Antibody Fv design against a DUF951 domain-containing protein

The binder covers a surface made of several strands, a histidine- and cysteine-bearing loop region and the edge of a helix, where hydrophobic side chains lie among lysines and arginines. The target is a DUF951 domain-containing protein from the Terrabacteria group. All structures and binding changes here are computed, and none has been checked by measurement.

Target: MKVIAYSVGQLVEMKKGHPCGANCWRIVRVGMDIRIKCIKCGRSVLIPRSRFDRRLKRIISEEELQEK

Starting Fv: VH: QVQLVQSGAEVKKPGSSVKVSCKASGGTFSDQELSWVRQAPGQGLEWMGGIATYFGVTNYAQKFQGRVTITADESTSTAYMELSSLRSEDTAVYYCARFDFRGYGYKLAYWGRGTLVTVSS VL: DIQMTQSPSTLSASVGDRVTITCRASEGIGNFVAWYQQKPGKAPKLLIYKASILQSGVPSRFSGSRSGTEFTLTISSLQPDDFATYYCQQQYEDPLTFGGGTKVEIK

The predicted pose of the binder on its target:
């Protein structure tokens, strides 16, 4: 299991998308658990860090954000 | 059209546990999120907890942490809420509610009819 | 936990009145507020989500607005069917807390 340093404000893509049809989440809190918020529908979910690490597909780069 | 069918009313003694079921019918939400909300007689709505099956996570209001367990069986489209160490103040109607995420909405659009749980000595 | 302070707790009004119900969040929650109507013995019914978006099938006399952390449900011209209890709920983060409710009674 790799250790990833997360920052509030980062955007992430999860291995499984949200039921709203989107797959872009903003990290809004970092601690023992990670809170992410869907940028399309706004749903906020609190996930244990180990589960978040396993379900994370990638951190979306700042350059990709400007293209969207 | 989704319908949520909850288990029937229950009368319980203090210190016991109750498990309320909530079965979805009329539609399929294979990756779902639902909440359990209770309402004591003459009082307001109180969010107890929820489950997001697409990440396999549960979250509980701090008031219920350690006493409530929420589970879901996606194959039967049934969710469960178990509340332990019951007290008289746990007398309430217990609702299950499911999110509708279509159209980039997140809204508790589907509600069960409620399950009355009465806790008395 | 985010607290939703709803006011008033009870409101007496006549058919045709403009009714305004307010919720104040204890911290910033964006527009992630829903409003519900509940009649005795029935489950809550969703009226508004994302502070201002009207749920399908809800009459246009209902509207919602936001100013900072203050959220408002407005009924432009109260109808007999609108005598009920109304709740706000923040949907920004768990626990998804409700306001205390507003009972709208016939005057």
């Amino acid at each position: 299991m790799k250790v990833i340093a997360y920052s509030v404000g980062q955007l992430v893509e999860m291995k499984k998308g949200h039921p709203c049809g989107a797959n872009c989440w903003r990290i809004v809190r970092v601690g023992m658990d990670i809170r992410i918020k869907c940028i399309k529908c706004g749903r906020s979910v609190l996930i244990p860090r180990s589960r978040f690490d396993r379900r994370l597909k990638r951190i979306i780069s700042e350059e990709e954000l400007q293209e969207k | 059209q989704v319908q949520l069918v909850q288990s029937g009313a229950e009368v319980k003694k203090p210190g016991s546990s109750v498990k309320v079921s909530c079965k979805a019918s009329g539609g399929t939400f294979s990756d779902q999120e639902l909440s359990w909300v209770r309402q004591a007689p003459g009082q307001g709505l109180e969010w107890m907890g929820g489950i997001a099956t697409y990440f396999g996570v549960t979250n509980y209001a701090q008031k219920f942490q350690g006493r409530v367990t929420i589970t879901a069986d996606e194959s039967t489209s049934t969710a469960y809420m178990e509340l332990s160490s019951l007290r008289s103040e746990d007398t309430a109607v217990y609702y299950c509610a499911r999110f509708d995420f279509r159209g980039y909405g997140y809204k508790l659009a589907y509600w069960g009819r409620g399950t009355l749980v009465t806790v008395s000595s | 936990d985010i607290q939703m302070t709803q006011s008033p707790s009870t409101l007496s009004a006549s058919v045709g009145d403009r009714v305004t119900i307010t919720c104040r969040a204890s911290e910033g929650i964006g527009n992630f507020v829903a409003w519900y109507q509940q009649k005795p013995g029935k489950a809550p019914k969703l009226l508004i989500y994302k502070a201002s978006i009207l749920q399908s099938g809800v009459p246009s006399r209902f509207s919602g607005s936001r100013s900072g952390t203050e959220f408002t449900l407005t009924i432009s011209s109260l109808q007999p069917d609108d005598f009920a209890t109304y709740y706000c709920q923040q949907q920004y983060e768990d626990p998804l807390t409700f306001g205390g409710g507003t009972k709208v009674e016939i005057k």

Numbering is sequential along each chain. Binder residues are marked heavy or light, and unmarked residues belong to the target.

Round 1. The mutations are heavy Asn59→Asp, heavy Phe101→Leu and light Tyr92→Glu. The asparagine grazes Leu46, the phenylalanine lies against His18, Pro19, Cys20 and Arg43, and the tyrosine rests on Lys37. The set likely disfavors complex formation. No reliable pose emerges, though leucine may cover the His18 loop less well than a ring.

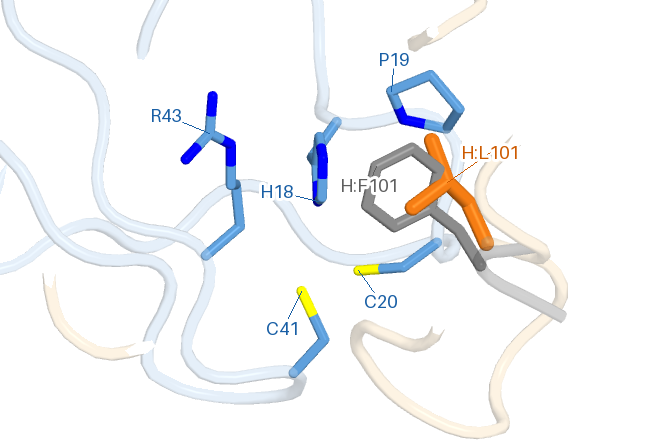
Heavy Phe101→Leu near His18, Pro19, Cys20, Cys41 and Arg43, with the old side chain gray, the new one orange and target residues blue. Dashes in these pictures mark polar contacts in a single prediction; the text follows the consensus of the predictions, so the two can differ.

Round 2. Heavy Tyr106→Phe, light Tyr92→Ile and light Asp94→Ile alter contacts with Cys41, Lys37 and Arg43, respectively. Affinity is estimated to be far lower than that of the starting design. The complex cannot be modelled confidently, but isoleucine cannot replace the aspartate's salt bridge to Arg43, which is a plausible cost.

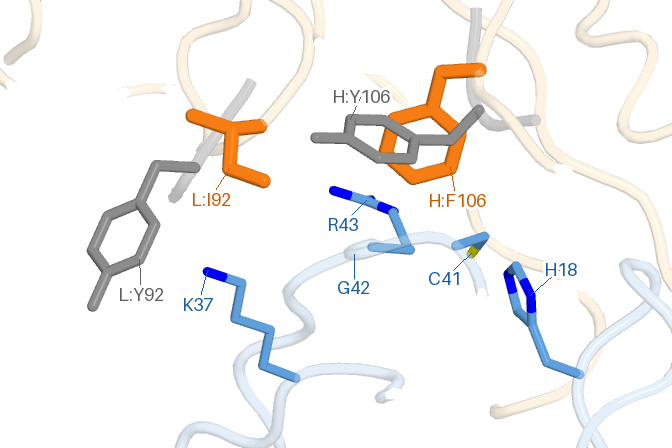
Heavy Tyr106→Phe and light Tyr92→Ile with His18, Lys37, Cys41, Gly42 and Arg43.

Round 3. Heavy Glu33→Asp shortens an acid that packs and pairs with Arg43, heavy Ala52→Leu enlarges a residue with no steady contact, and heavy Tyr106→Met replaces the ring on Cys41. The binding outlook is likely negative. The leucine reaches Val45 and the methionine lies on Arg43, while the shorter acid keeps only its salt bridge. Light Glu93 also loses its bridge to Arg29, so the losses may outweigh the new packing.

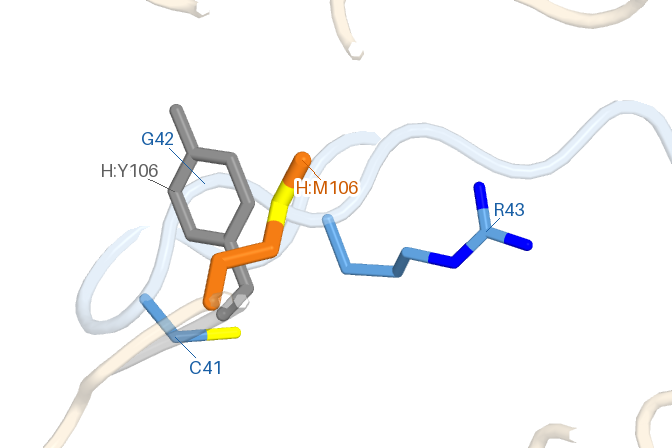
Heavy Tyr106→Met beside Cys41, Gly42 and Arg43.

Round 4. Heavy Glu33→Asp and heavy Tyr106→Val change partners of Arg43 and Cys41, and light Gln91→Tyr changes a residue with no lasting contact. Together they likely hinder complex formation. Without a trustworthy pose the cause is unclear, although the shortened acid is shared with round 3.

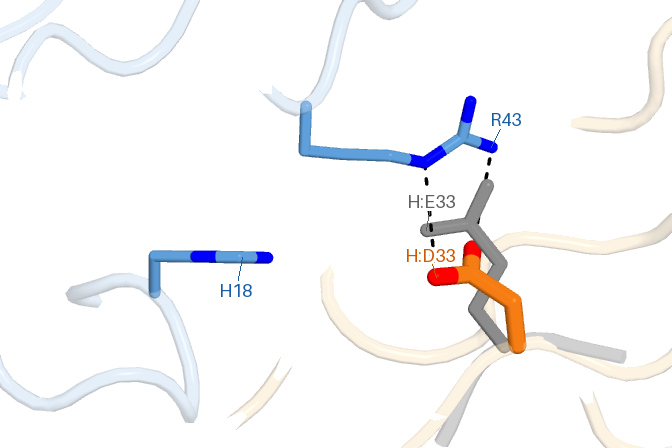
Heavy Glu33→Asp with His18 and Arg43.

Round 5. Heavy Asn59→Asp, Phe101→Leu and Tyr106→Ala affect the faint Leu46 contact and the rings on the His18 loop and Cys41. Estimated affinity falls below that of the starting design. The pose is again uncertain, and trimming two rings at once may leave too little contact surface.

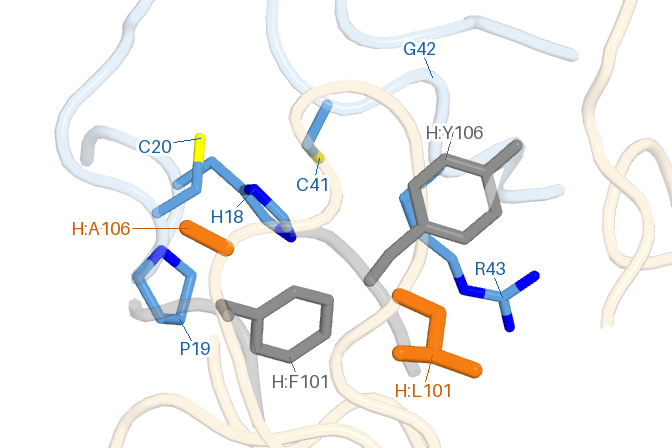
Heavy Phe101→Leu and Tyr106→Ala, laid onto the earlier design's pose, with His18, Pro19, Cys20, Cys41, Gly42 and Arg43.

Round 6. Heavy Tyr54→Ile replaces a residue that hydrogen-bonds to His18, lies against His18 and Pro19, and bonds to Arg55 through its backbone. Heavy Asn59→Arg, beside Leu46, and light Tyr92→Leu, on Lys37, accompany it. The predicted outlook for binding is strongly negative. No dependable pose is found. Isoleucine lacks the tyrosine's ring and hydroxyl, and an added arginine may suit this basic surface poorly.

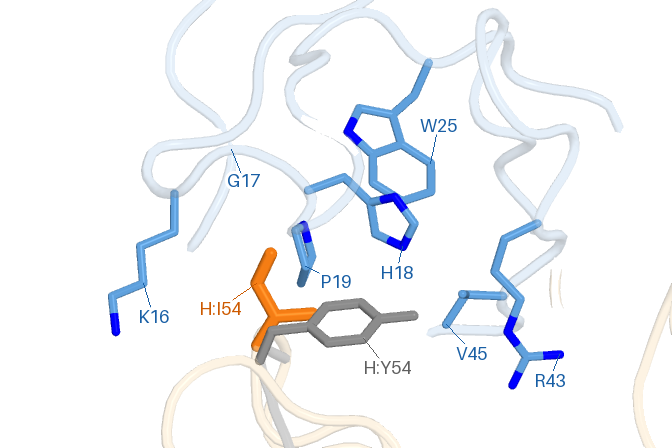
Heavy Tyr54→Ile with Lys16, Gly17, His18, Pro19, Trp25, Arg43 and Val45.

Round 7. Heavy Ala52→Leu, heavy Gly56→Asp and light Tyr92→Asp start from no steady contact, a faint touch on Arg51 and Arg55, and packing on Lys37, respectively. The combination likely favors complex formation, and all three are carried forward. Heavy Leu52 meets Val45, heavy Asp56 forms a salt bridge with Arg55, and light Asp92 forms one with Lys37. The aspartates' backbones also bond to Arg51 and Ser44, respectively. The new charge pairs probably outweigh the loss of heavy Tyr54's bond to Arg55 and heavy Tyr104's packing on Cys20 and Lys40.

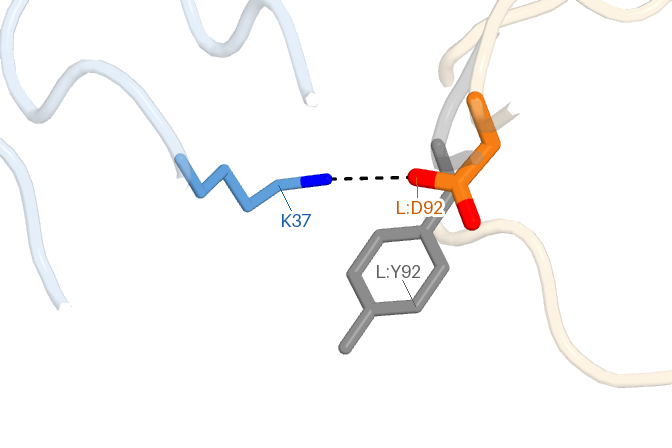
Light Tyr92→Asp beside Lys37.

Round 8. The mutations are heavy Tyr54→Leu, heavy Phe55→Thr and light Asp94→Glu. The tyrosine holds His18 and Pro19, the phenylalanine lies among Met14, Trp25, Ile36, Ile47 and Arg55, and the aspartate pairs with Arg43. Affinity is estimated to be far below that of the best design so far. No confident model results, but threonine seems too small and polar for that largely hydrophobic patch.

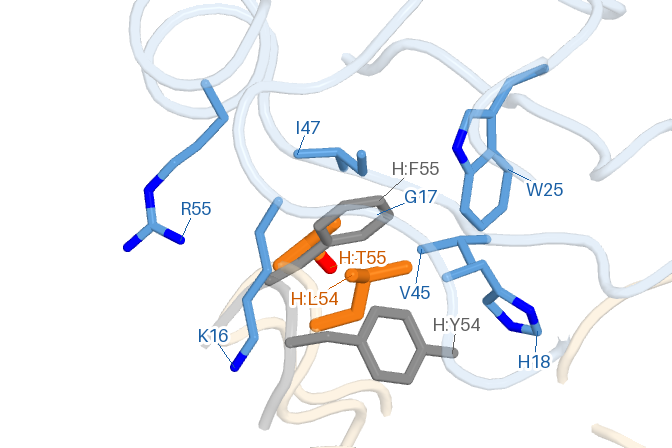
Heavy Tyr54→Leu and Phe55→Thr with Lys16, Gly17, His18, Trp25, Val45, Ile47 and Arg55.

Round 9. Heavy Thr53→Pro and light Asn31→Gly change residues without steady contacts, while light Asp92→Tyr reverts the acid paired with Lys37. The binding outlook is likely unfavorable. The tyrosine packs on Lys37 and hydrogen-bonds to it, and a backbone bond to Ser44 remains, but heavy Tyr106 loses Cys41. A neutral contact may be a poor substitute for the salt bridge.

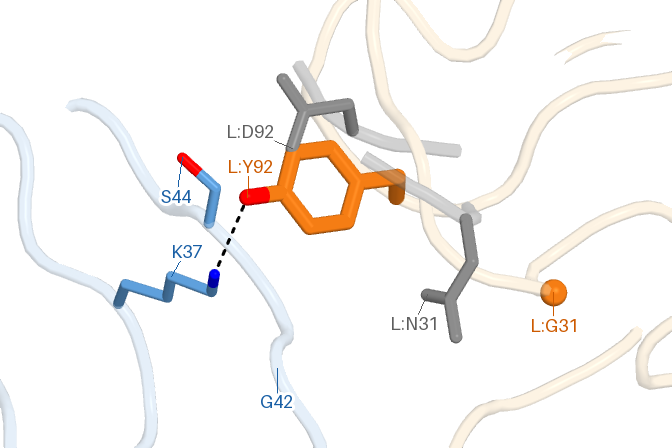
Light Asp92→Tyr and Asn31→Gly with Lys37, Gly42 and Ser44.

Round 10. Heavy Asp56→Asn, light Asp92→Met and light Asp94→Leu neutralize the partners of Arg55, Lys37 and Arg43. This likely disfavors complex formation by a wide margin. Backbone bonds to Arg51 and Ser44 survive and light Gln91 adds one to Arg43, but all three salt bridges vanish, along with some packing on Lys37 and Arg35. Lost charge pairing is the probable cause.

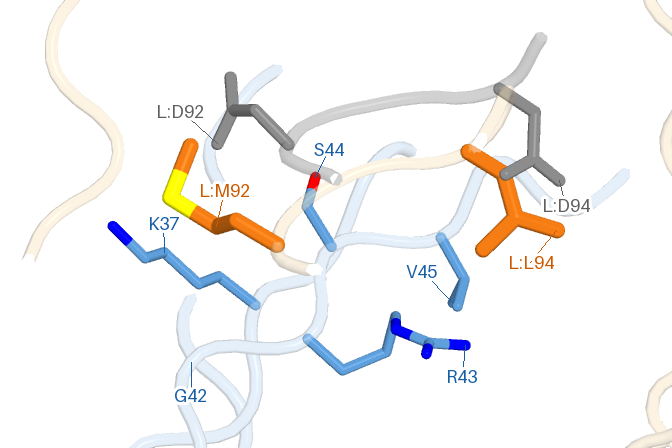
Light Asp92→Met and Asp94→Leu with Lys37, Gly42, Arg43, Ser44 and Val45.

Round 11. Heavy Phe99→Trp, Gly105→Asn and Tyr106→Pro all fall in CDR-H3. The phenylalanine has no steady contact, the glycine brushes Cys41, and the tyrosine covers Cys41, Gly42 and Arg43. Affinity is estimated to exceed that of the best design so far, and all three are kept. The proline retains only Cys41 and the other two add no contacts, yet heavy Tyr104 gains Cys20, Lys40 and Cys41. The benefit may be indirect, with a stiffer or reshaped loop seating that ring better.

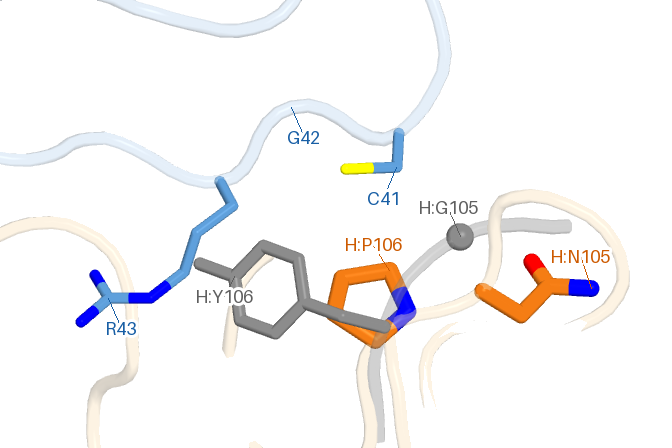
Heavy Tyr106→Pro and Gly105→Asn with Cys41, Gly42 and Arg43.

Round 12. Heavy Asp31→Asn removes the charge paired with Lys16, while heavy Thr58→Ala and light Gln91→Tyr alter residues without steady contacts. The binding outlook is likely neutral, and the round 11 design stays. The asparagine packs on Lys16 and Pro19, heavy Asn59 bonds to the Leu46 backbone, and heavy Trp99 reaches Arg43. These gains may offset the lost salt bridge and heavy Phe55's lost contact with Val45.

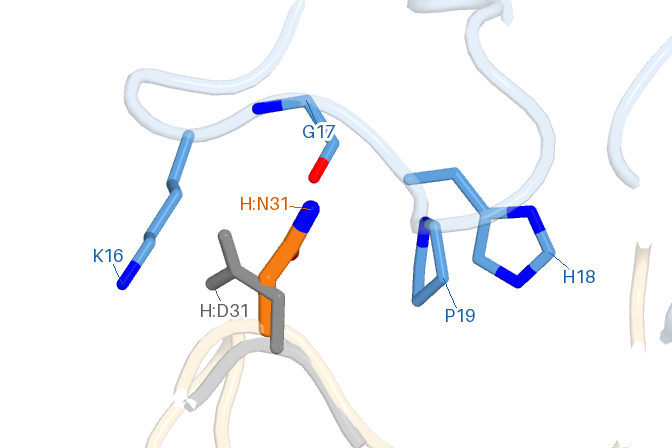
Heavy Asp31→Asn with Lys16, Gly17, His18 and Pro19.

Round 13. Heavy Tyr54→Gly removes the side chain on His18 and Pro19, heavy Tyr104→Phe alters the ring on Cys20, Lys40 and Cys41, and light Leu96→Ile changes a residue grazing Arg43. The set likely works against complex formation. The latter two keep their contacts, but the glycine only brushes Lys16. Heavy Phe55 trades Ile36 and Val45 for Lys16 and Gly17, suggesting that the tyrosine helps position its neighbor.

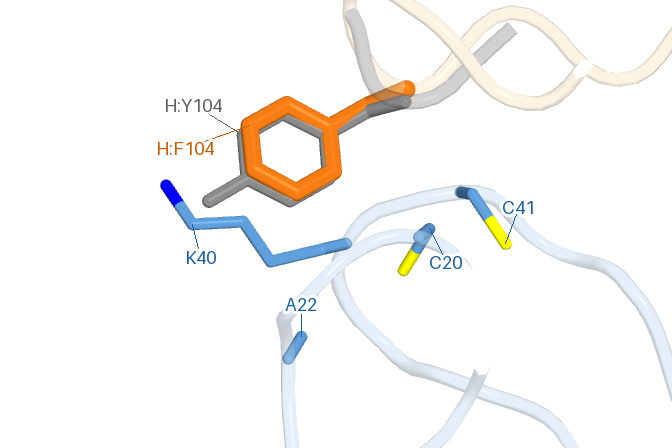
Heavy Tyr104→Phe with Cys20, Ala22, Lys40 and Cys41.

Round 14. Heavy Tyr54→Asn and heavy Phe101→Leu replace two rings on His18 and Pro19, and light Phe32→Ile replaces one on Lys37 and Gly42. Estimated affinity is far lower than that of the best design so far. The asparagine bonds to the Gly17 backbone but leaves His18, the leucine loses Arg43, and the isoleucine makes no steady contact. Heavy Phe55 again loses Ile36 and Val45. The smaller side chains probably cannot span the same surfaces.

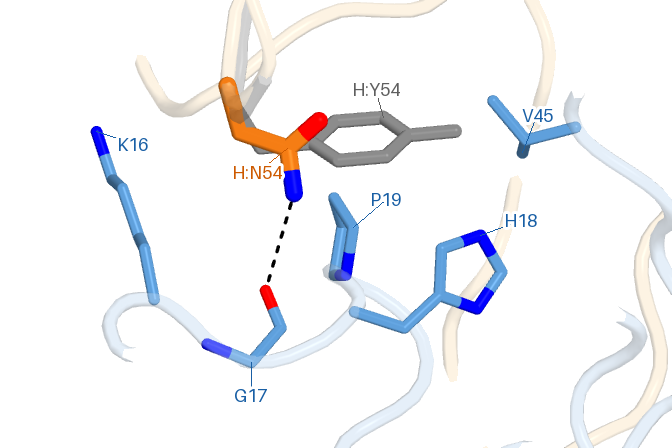
Heavy Tyr54→Asn with Lys16, Gly17, His18, Pro19 and Val45.

Round 15. Heavy Asp31→Gln, Asn59→Asp and Tyr104→Phe change the partner of Lys16, the faint Leu46 contact, and the ring on Cys20, Lys40 and Cys41. The binding outlook is likely negative. The phenylalanine keeps its packing, the aspartate has no steady contact, and the glutamine only grazes Lys16, Gly17 and Pro19. Losing both the bridge and the packing on Lys16 may matter, since the asparagine of round 12 kept the packing.

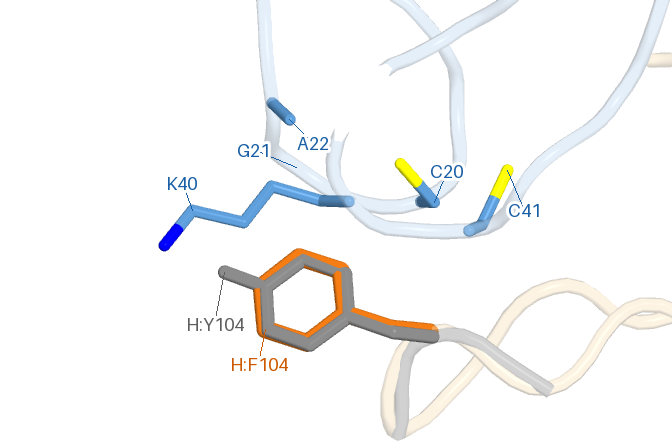
Heavy Tyr104→Phe with Cys20, Gly21, Ala22, Lys40 and Cys41.

The best design overall comes from round 11. It carries heavy Ala52→Leu, Gly56→Asp, Phe99→Trp, Gly105→Asn and Tyr106→Pro, plus light Tyr92→Asp. It is predicted to bind far better than the starting design, with moderate confidence in the modelled interface.

Final Fv: VH: QVQLVQSGAEVKKPGSSVKVSCKASGGTFSDQELSWVRQAPGQGLEWMGGILTYFDVTNYAQKFQGRVTITADESTSTAYMELSSLRSEDTAVYYCARWDFRGYNPKLAYWGRGTLVTVSS VL: DIQMTQSPSTLSASVGDRVTITCRASEGIGNFVAWYQQKPGKAPKLLIYKASILQSGVPSRFSGSRSGTEFTLTISSLQPDDFATYYCQQQDEDPLTFGGGTKVEIK

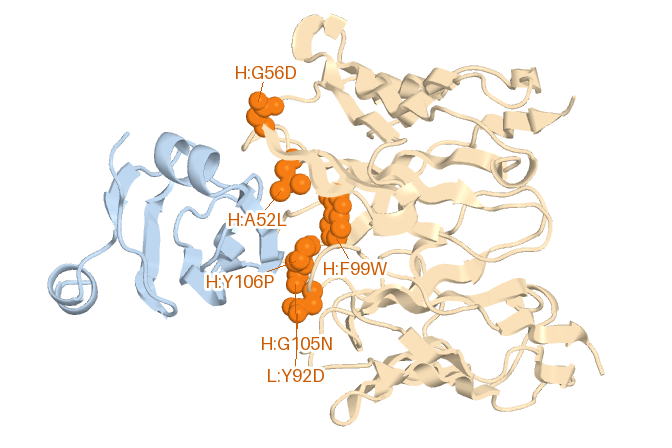
The final complex, with the target pale blue, the binder pale orange and side chains that differ from the start shown as orange spheres.

The predictions favor aromatic packing combined with well-placed acids, although no mutation was tested alone. Heavy Phe55 fills the patch of Met14, Trp25, Ile36, Val45 and Ile47, supported by aliphatic heavy Leu52 and heavy Val57. Heavy Tyr54 and heavy Phe101 cover His18 and Pro19, heavy Tyr104 sits on Cys20, Lys40 and Cys41, and light Phe32 lies on Lys37 and Gly42. Heavy position 106 needs no aromatic ring when proline accompanies heavy Trp99 and heavy Asn105.

The favored charge pairs are heavy Asp56 with Arg55, light Asp92 with Lys37, light Glu93 with Arg29 and Arg35, and both heavy Glu33 and light Asp94 with Arg43. Heavy Asp31's bridge to Lys16 appears more negotiable. The predictions argue against shrinking the rings at heavy 54, 55 and 101 or light 32, and against neutralizing the acids at heavy 56 or light 92 and 94. Negative charge alone is no guarantee, since every variant that changed an acid's length or put aspartate at heavy 59 is predicted to bind less well.